# Nanobody substitutions against axonemal dynein heavy chain 6

The target is axonemal dynein heavy chain 6 from Mizuhopecten yessoensis.

Target sequence: MDKVKKSDLVELKALNAPPQDVKEILAATMTLLGKENARDYRTAKRELGSSTFLKTLSTFDVDSVSVEAAKKANEYIQGITVESVRKVSGASVSMFCWVQDVISQTEQIVIDFRAT

Starting nanobody, numbered sequentially along the chain: QVQLQESGGGLVQAGGSLRLSCTVSGRTSDDYAFGWFRQAAGKGREFVAAMTLLFGRTYHTDSVKGRFTISKDSAKNTMYLQMNSLKPEDTAVYYCAHGRAANPGLTLETVDNWGQGTQVTVSS

In silico complex, binder last:
């Protein structure tokens, strides 16, 4: 699994007009982090500029994610693939993988709870 | 309550591709998953792939990872199994399945509904 790196954040922050798939990945990220106005690109831009953002992602508590937040994030990234993201923004690939991992772990927690 | 009907099986040469379809009728809920199992002659029925209804997460058995892809077309109430790079070892009767979601995806114990099966034969 590729981790989000500082160089990825630098490249993402440098985008003035990110492609739509990148905007959707960022909206999903902000949703999973519980940020207000998650669909507003300005929200993502502020968070990408935070000196603690990388640590926030790497130490993120998946148990904090509500089913509703995971469902919304999953909807935002519908139809997006690693291959389509790589063609548009190599820097976004690691963030897309992080989003998918968080959504998957949230689902697994719910499934495991219901199975017991 | 949930009824499943497979189609798309057939004979294909090794290295070829085939797409199985499973038409779904009846009501389900997000606690459930759809999947594909297969049964080779003289063997038990084994898990191939599943898709959960909660978030649409997919699971594949190791021997088919990278070659098979489960997907869904909600408008057509149809599940698919795209099978690429087919091997003679993939020869089996393939069954569409529906049951309560489990880890990973579906197990034989959690399947409530089966299709009738479709034969896939991969020749060398």
């Amino acid at each position: 699994m590729d981790k989000v790196k500082k160089s990825d954040l630098v490249e993402l922050k440098a985008l003035n007009a990110p492609p739509q798939d990148v905007k959707e990945i960022l909206a999903a990220t902000m949703t999973l982090l519980g940020k207000e106005n998650a669909r507003d690109y300005r929200t993502a831009k502020r968070e990408l500029g935070s000196s603690t953002f990388l640590k926030t992602l790497s130490t993120f508590d998946v148990d904090s994610v509500s089913v509703e937040a995971a469902k919304k994030a999953n909807e935002y990234i519908q139809g997006i693939t690693v291959e389509s993201v790589r063609k548009v923004s190599g820097a976004s690939v690691s963030m897309f993988c992080w989003v998918q991992d968080v959504i998957s772990q949230t689902e697994q927690i719910v499934i495991d709870f219901r199975a017991t | 309550q949930v009824q499943l009907q497979e189609s798309g099986g057939g004979l294909v040469q090794a290295g070829g591709s085939l797409r199985l379809s499973c038409t779904v009728s009846g009501r389900t809920s997000d606690d459930y998953a759809f999947g594909w199992f297969r049964q080779a002659a003289g063997k038990g029925r084994e898990f191939v792939a599943a898709m959960t209804l909660l978030f649409g997460r997919t699971y594949h058995t190791d021997s088919v990872k990278g070659r098979f892809t489960i997907s869904k077309d909600s408008a057509k109430n149809t599940m698919y199994l795209q099978m690429n790079s087919l091997k003679p070892e993939d020869t089996a009767v393939y069954y569409c399945a529906h049951g309560r979601a489990a880890n990973p995806g579906l197990t034989l114990e959690t399947v409530d509904n089966w299709g009738q099966g479709t034969q896939v034969t991969v020749s060398s």

Every structure and binding outcome here is a computer prediction, not a measurement.

## Round 1: A101F

Problem: The binder's A101, in CDR3, rests against target I111. Is A101F predicted to improve recognition of the target?

Solution: Yes, predicted recognition improves. F101 touches the same isoleucine, and its large ring probably covers more of that hydrophobic side chain than a methyl group can. This variant becomes the reference, the best design so far and the base for further substitutions.

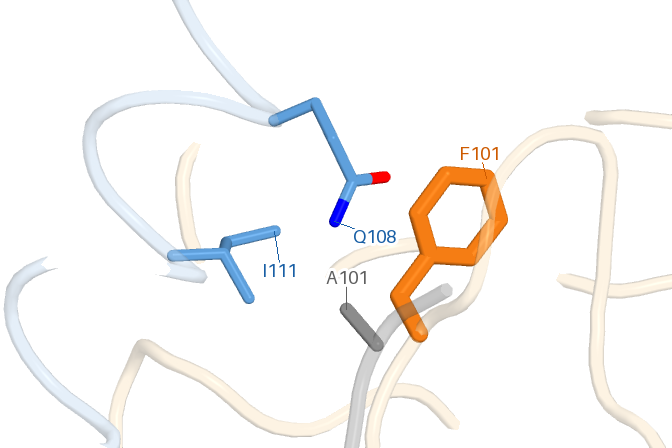
A101F near target Q108 and I111, with the old binder laid onto the new pose, the old side chain gray, the new one orange and target residues blue. Each close-up shows one of several predicted models, with close polar atoms joined by dashes; the text goes by what most predictions agree on, which may be fewer bonds.

## Round 2: F101T

Problem: The binder's F101 packs against target I111. If the F101T variant were built, would we expect it to bind better than the reference?

Solution: Probably not; it should fall far short. T101 still reaches I111, but the binder loses contacts elsewhere: R57 with target N74, R100 with target A115, and the N103 backbone with target Q108. Threonine may be a poor stand-in for a broad, nonpolar ring. F101 stays.

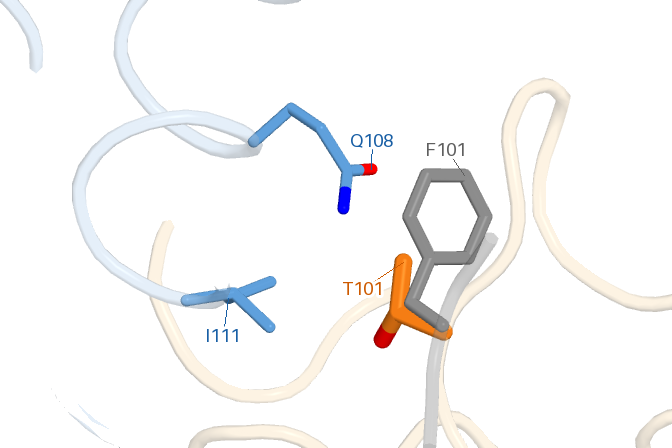
F101T beside target Q108 and I111.

## Round 3: D31E+A102S

Problem: The binder's D31, in CDR1, lies against target I111 and R114, while its A102, in CDR3, grazes target Q108. What is the expected binding outcome of D31E+A102S?

Solution: Probably improved binding. E31 keeps the contact with I111 but leaves R114, and S102 remains at the fringe of Q108. These contacts do not explain the gain, and neither substitution can be credited alone. Both enter the reference.

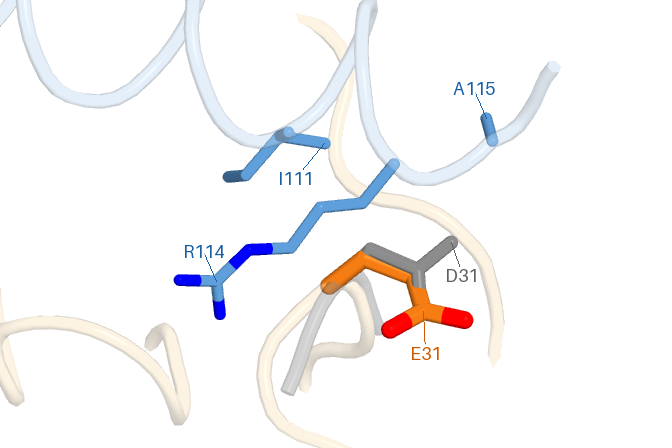
D31E with target I111, R114 and A115.

## Round 4: F101L

Problem: In the current reference, F101 packs against target I111 and its backbone hydrogen-bonds to target Q108. Does the F101L variant outperform the reference in predicted binding?

Solution: No, it is predicted to underperform by a wide margin. L101 touches target E107, Q108 and I111, but the backbone hydrogen bond is gone. Hydrophobicity alone seems insufficient here, and the flat shape of the ring may matter. The reference keeps F101.

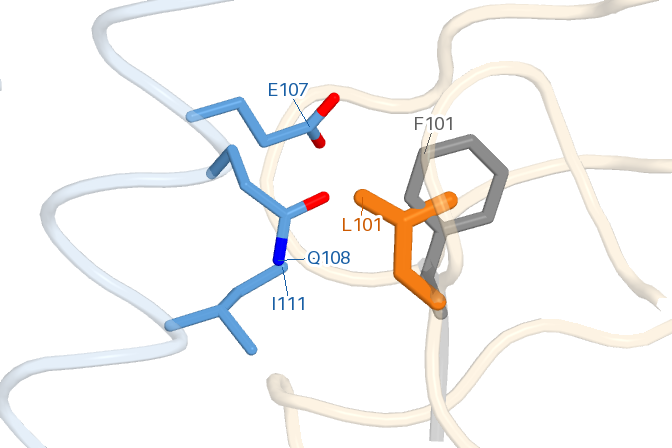
F101L among target E107, Q108 and I111.

## Round 5: N103L

Problem: The binder's N103, in CDR3, hydrogen-bonds to target Q108 through its backbone. Should we expect N103L to be a downgrade from the reference?

Solution: No, it is a predicted upgrade. L103 preserves the backbone bond and adds packing against target S104 and Q108. Even polar residues have carbon surfaces, and leucine probably fits against these better than asparagine does. N103L is carried forward.

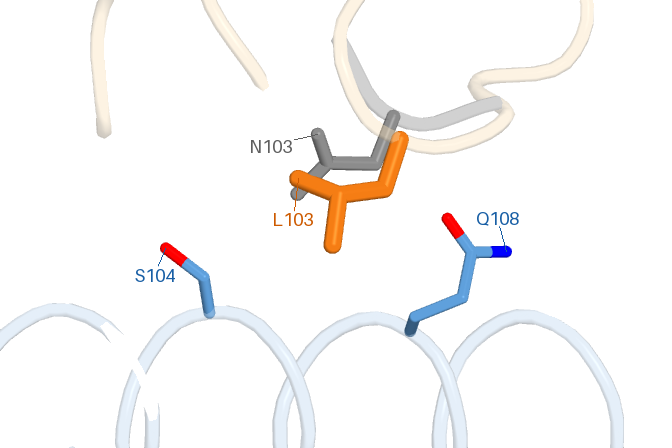
N103L next to target S104 and Q108.

## Round 6: F55S

Problem: The binder's F55, in CDR2, nestles among target V67, A70, K71, I103 and E107, with backbone hydrogen bonds to N74 and E107. Is F55S good or bad for predicted binding?

Solution: Very bad. The model can no longer place the binder with confidence, so no new contacts can be described. A small, polar serine would presumably leave this largely hydrophobic pocket unfilled. F55 is retained.

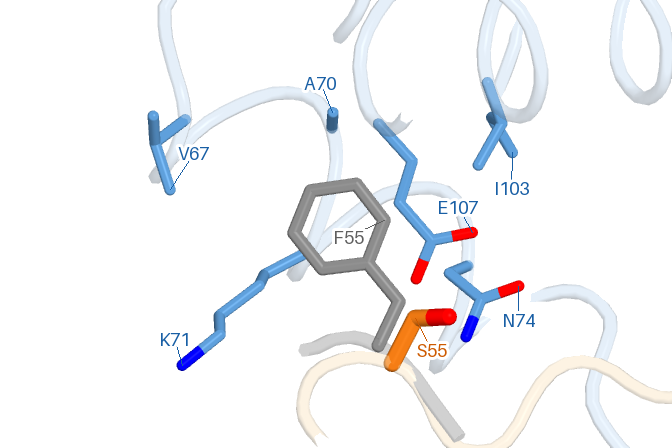
F55S, with the variant laid onto the earlier design's pose, near target V67, A70, K71, N74, I103 and E107.

## Round 7: S102D

Problem: The binder's S102 only brushes target Q108. Does S102D confer better recognition in the model?

Solution: No; predicted recognition is essentially unaffected. D102 is just as marginal a contact, which probably lets the interface tolerate its charge. The binder's R57 loses a hydrogen bond to target Q100 at little apparent cost. The reference keeps S102.

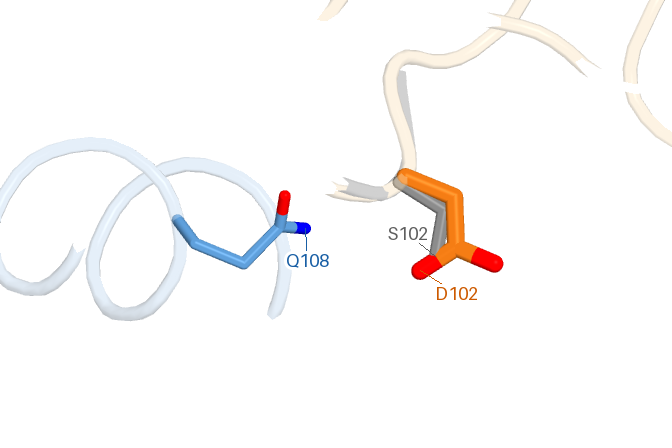
S102D beside target Q108.

## Round 8: Y59L

Problem: The binder's Y59, in CDR2, hydrogen-bonds to target S104. Assuming Y59L were made, would it be expected to beat the reference at binding?

Solution: Probably not; it should trail far behind. L59 has no hydroxyl and finds no stable contact with the target. The binder's R57 also shifts, giving up target N74 and Q100 while gaining packing on S104 and a salt bridge to E107, and binder F55 picks up target T106. Tyrosine may therefore both bond to the target and help position R57. Y59 stays.

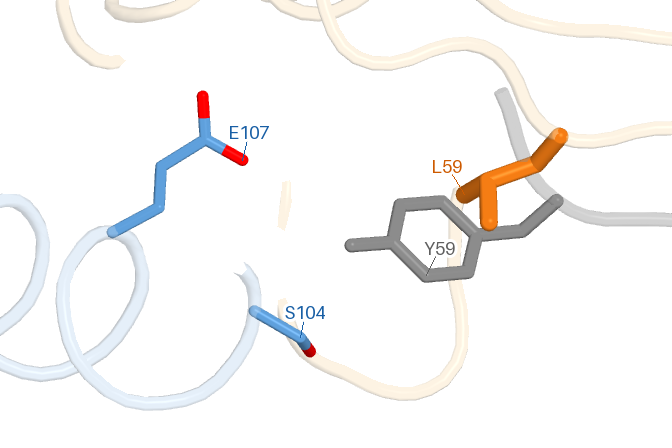
Y59L near target S104 and E107.

## Round 9: R57F

Problem: The binder's R57, in CDR2, hydrogen-bonds to target N74, S104 and both the side chain and backbone of Q100, and it leans on N74 and I103. What binding outcome do we expect from R57F?

Solution: Probably much weaker binding. F57 lies against N74, Q100 and S104, but its ring cannot replace arginine's hydrogen bonds, which this polar patch appears to need. Binder F55 also loses target V67, and binder Y59 loses its bond to S104. The substitution is dropped.

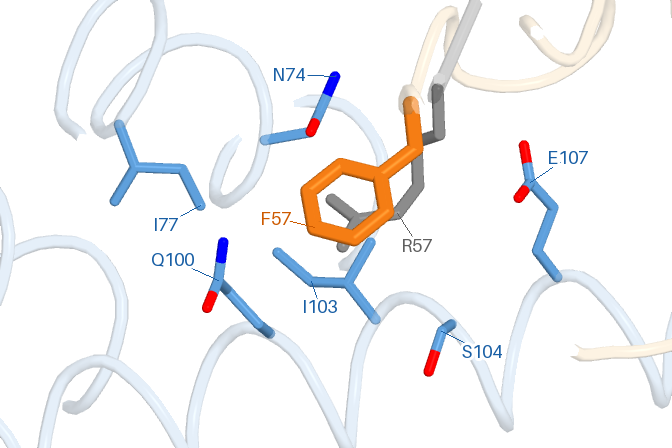
R57F among target N74, I77, Q100, I103, S104 and E107.

## Round 10: F55V

Problem: The binder's F55 fills the pocket lined by target V67, A70, K71, I103 and E107, and its backbone bonds to N74 and E107. Is the F55V variant predicted to outperform the reference?

Solution: No, it underperforms heavily in the model. V55 touches A70, K71, N74 and E107, but misses V67 and I103 and loses the backbone bond to N74. Binder L54 now reaches V67 and R57 packs on target Q100, while F101 loses its bond to target Q108. Valine is probably too short to span the pocket, so F55 remains.

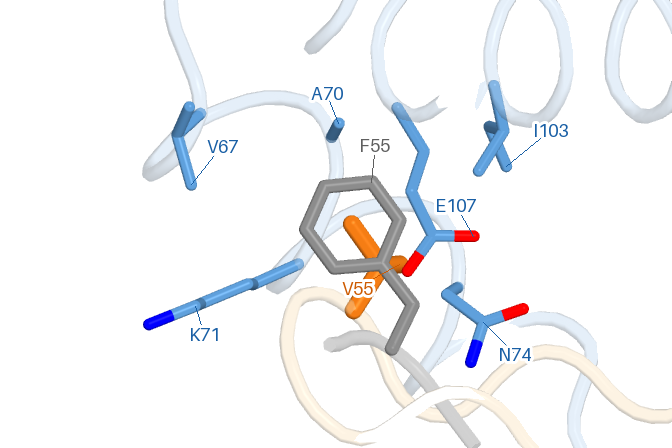
F55V with target V67, A70, K71, N74, I103 and E107.

## Round 11: E31Y+F101A

Problem: The binder's E31 and F101 both touch target I111, and the F101 backbone bonds to target Q108. Do the predictions make E31Y+F101A a downgrade?

Solution: Yes, a large predicted downgrade. Y31 spreads across target I111, R114 and A115, while A101 keeps I111 but loses the bond to Q108. Round 1 makes the missing phenylalanine a likely cause, though this pair alone cannot separate the effects. Neither substitution is kept.

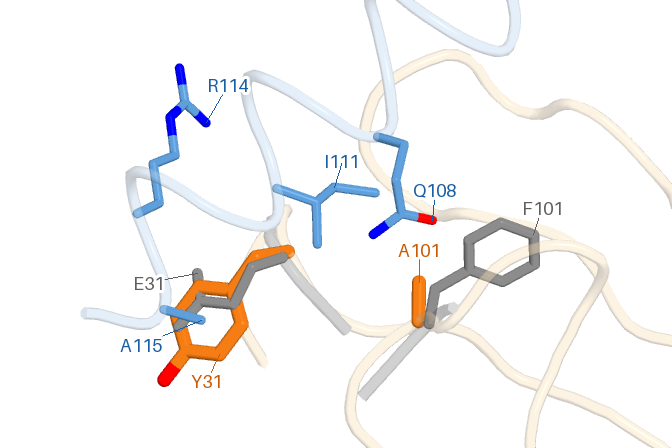
E31Y+F101A around target Q108, I111, R114 and A115.

## Round 12: L54Y+F101V

Problem: The binder's L54, in CDR2, packs against target E107 and V110, and its F101 engages target Q108 and I111. Good or bad for modelled binding: L54Y+F101V?

Solution: Bad, by a wide margin. Y54 keeps leucine's partners and adds I111, while V101 touches only I111. Binder Y59 gains packing on target S104, and R57 loses a hydrogen bond to target Q100. Earlier replacements of F101 cast suspicion on valine, but the effect of L54Y itself is unknown. The reference is unchanged.

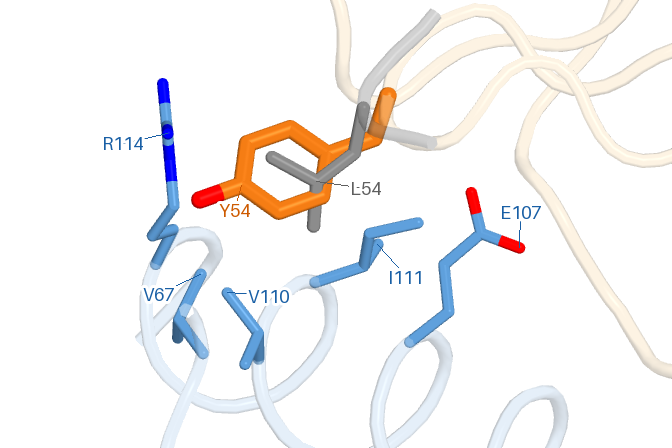
L54Y near target V67, E107, V110, I111 and R114.

## Round 13: E31Y

Problem: The binder's E31 rests on target I111. Is E31Y by itself predicted to improve recognition?

Solution: No; predicted recognition stays about the same. Y31 packs against target R114 and hydrogen-bonds to it, but the binder's D30 loses its salt bridge to that arginine, so gain and loss may cancel. This also points to F101A as the main problem in round 11. E31 stays.

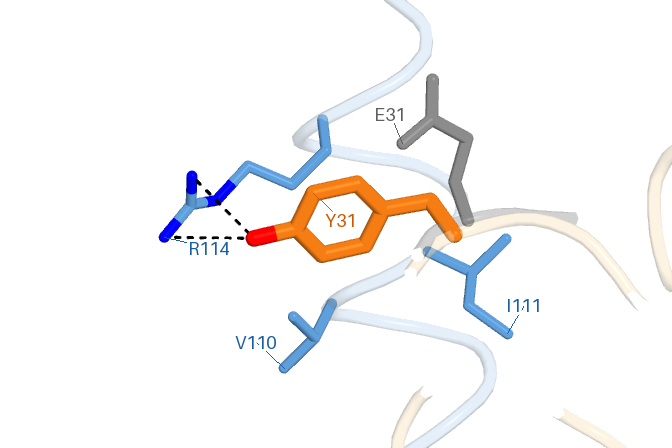
E31Y beside target V110, I111 and R114.

## Round 14: F55I+R57N

Problem: The binder's F55 occupies the pocket between target V67 and I103, and its R57 bonds to target N74, Q100 and S104. Would an F55I+R57N variant be expected to bind better than the reference?

Solution: Probably not; it should be far weaker. I55 retains much of the pocket but loses V67 and the backbone bond to N74, while N57 bonds only to S104. Binder Y59 gains a hydrogen bond to target E107, and F101 loses its bond to target Q108. Both new side chains may lack reach, though their shares of the loss are unclear. Both are discarded.

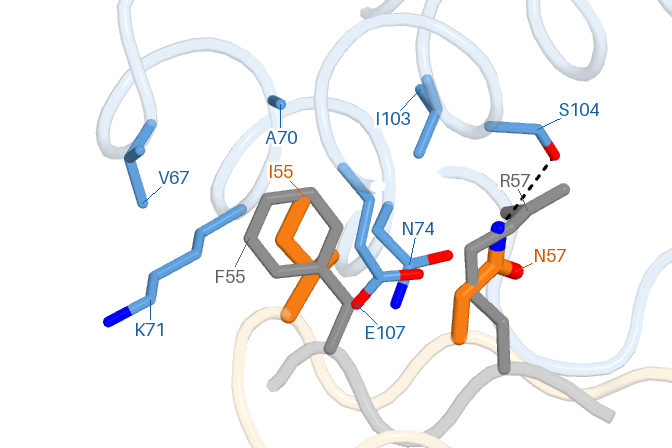
F55I+R57N among target V67, A70, K71, N74, I103, S104 and E107.

## Round 15: S102N

Problem: The binder's S102 makes only glancing contact with target Q108. What is the expected effect of S102N on binding?

Solution: Probably no change. N102 likewise just skims Q108. Serine, aspartate and asparagine all fare alike, suggesting that this side chain contributes little to the interface. The reference keeps serine.

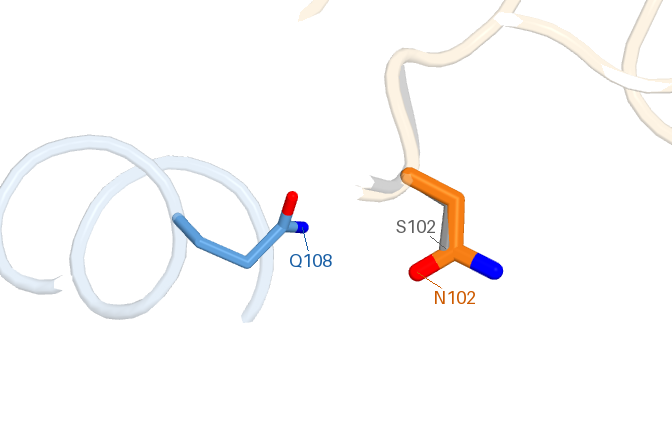
S102N next to target Q108.

## Round 16: F101Y+L103H

Problem: The binder's F101 packs against target I111, its L103 packs against target S104 and Q108, and both backbones bond to Q108. Does F101Y+L103H outperform the reference in predicted binding?

Solution: No, it is predicted to underperform. Y101 keeps I111 but loses its backbone bond, while H103 keeps its backbone bond but loses the packing. Added polarity at either position could be responsible. Neither substitution is carried forward.

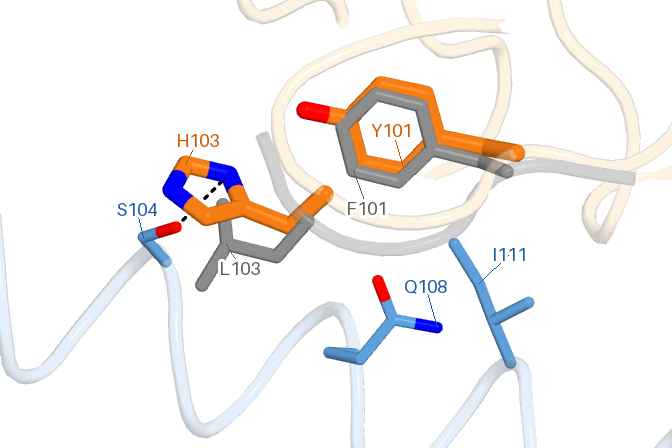
F101Y+L103H with target S104, Q108 and I111.

## Round 17: F101S

Problem: The binder's F101 sits against target I111, with its backbone bonded to target Q108. Should F101S be considered a downgrade in expected binding?

Solution: Yes, a predicted downgrade. S101 maintains both contacts, although binder R57 loses packing on target N74 and a hydrogen bond to target Q100. The ring itself therefore seems to matter, beyond the backbone bond. Why serine costs less than threonine or leucine did is not clear from the contacts. F101 stays.

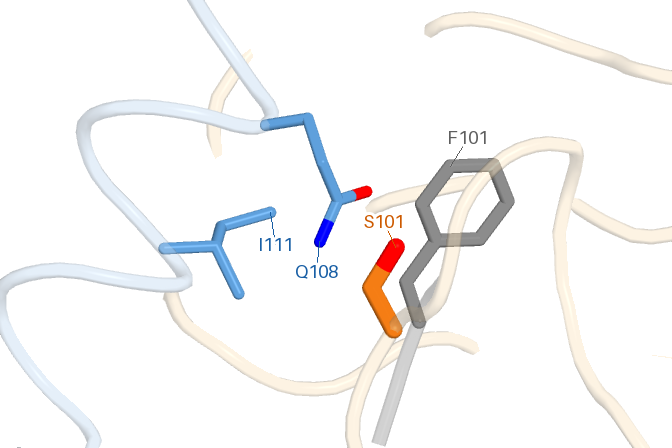
F101S beside target Q108 and I111.

## Round 18: L54D+S102D

Problem: The binder's L54 lies against target E107 and V110, and its S102 grazes target Q108. Is L54D+S102D good or bad for predicted binding?

Solution: Very bad, and the model finds no reliable placement for the binder. Since S102D alone was neutral, L54D is the likely cause. It would put a negative charge beside the acidic E107 and take a hydrophobic partner away from V110. The pair is not kept.

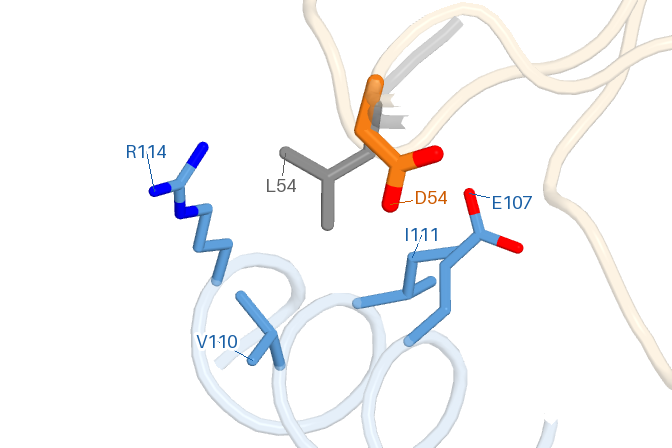
L54D, with the variant laid onto the earlier design's pose, near target E107, V110, I111 and R114.

## The best design

The overall best is the round 5 variant, which carries D31E+A101F+A102S+N103L. It is predicted to bind far better than the starting nanobody, and the model is confident of its interface.

Final sequence: QVQLQESGGGLVQAGGSLRLSCTVSGRTSDEYAFGWFRQAAGKGREFVAAMTLLFGRTYHTDSVKGRFTISKDSAKNTMYLQMNSLKPEDTAVYYCAHGRFSLPGLTLETVDNWGQGTQVTVSS

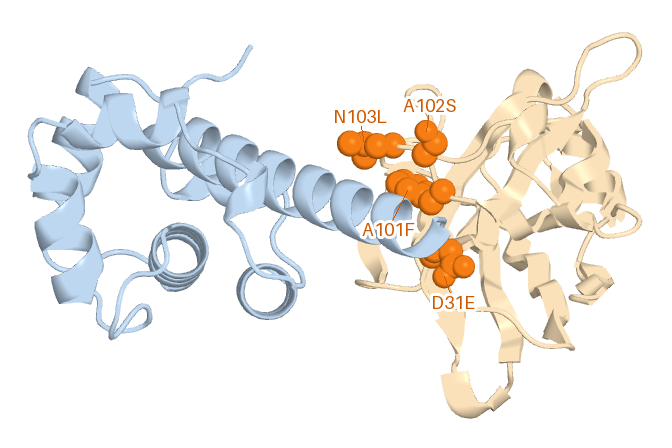
The whole final complex, with the target pale blue, the binder pale orange and side chains that differ from the start shown as orange spheres.

## What this target wants from a binder

On this helical surface, the predictions favor a CDR2 that combines hydrophobic packing with far-reaching hydrogen bonds. Binder position 55 suits phenylalanine, which spans the pocket from target V67 to I103. Position 57 suits a long hydrogen-bond donor, arginine, for target N74, Q100 and S104, supported by the binder's Y59 at S104. Binder L54 supplies a nonpolar partner for target V110, while binder T52 hydrogen-bonds to target E107.

In CDR3, the predictions favor phenylalanine at 101 against target I111 and leucine at 103 against target S104 and Q108, with both backbones bonding to Q108. The edges look more forgiving. Binder position 102 accepts several small polar residues, and 31 accepts glutamate or tyrosine, although tyrosine costs the salt bridge from binder D30 to target R114.

The predictions argue against trading the binder's F55 or F101 for smaller or aliphatic residues, removing the hydrogen-bonding groups of R57 or Y59, and, most likely, placing an acid at position 54. Touching more target residues is no guarantee of better predicted binding, as F101L shows: the shape and chemistry of the side chain also seem to count.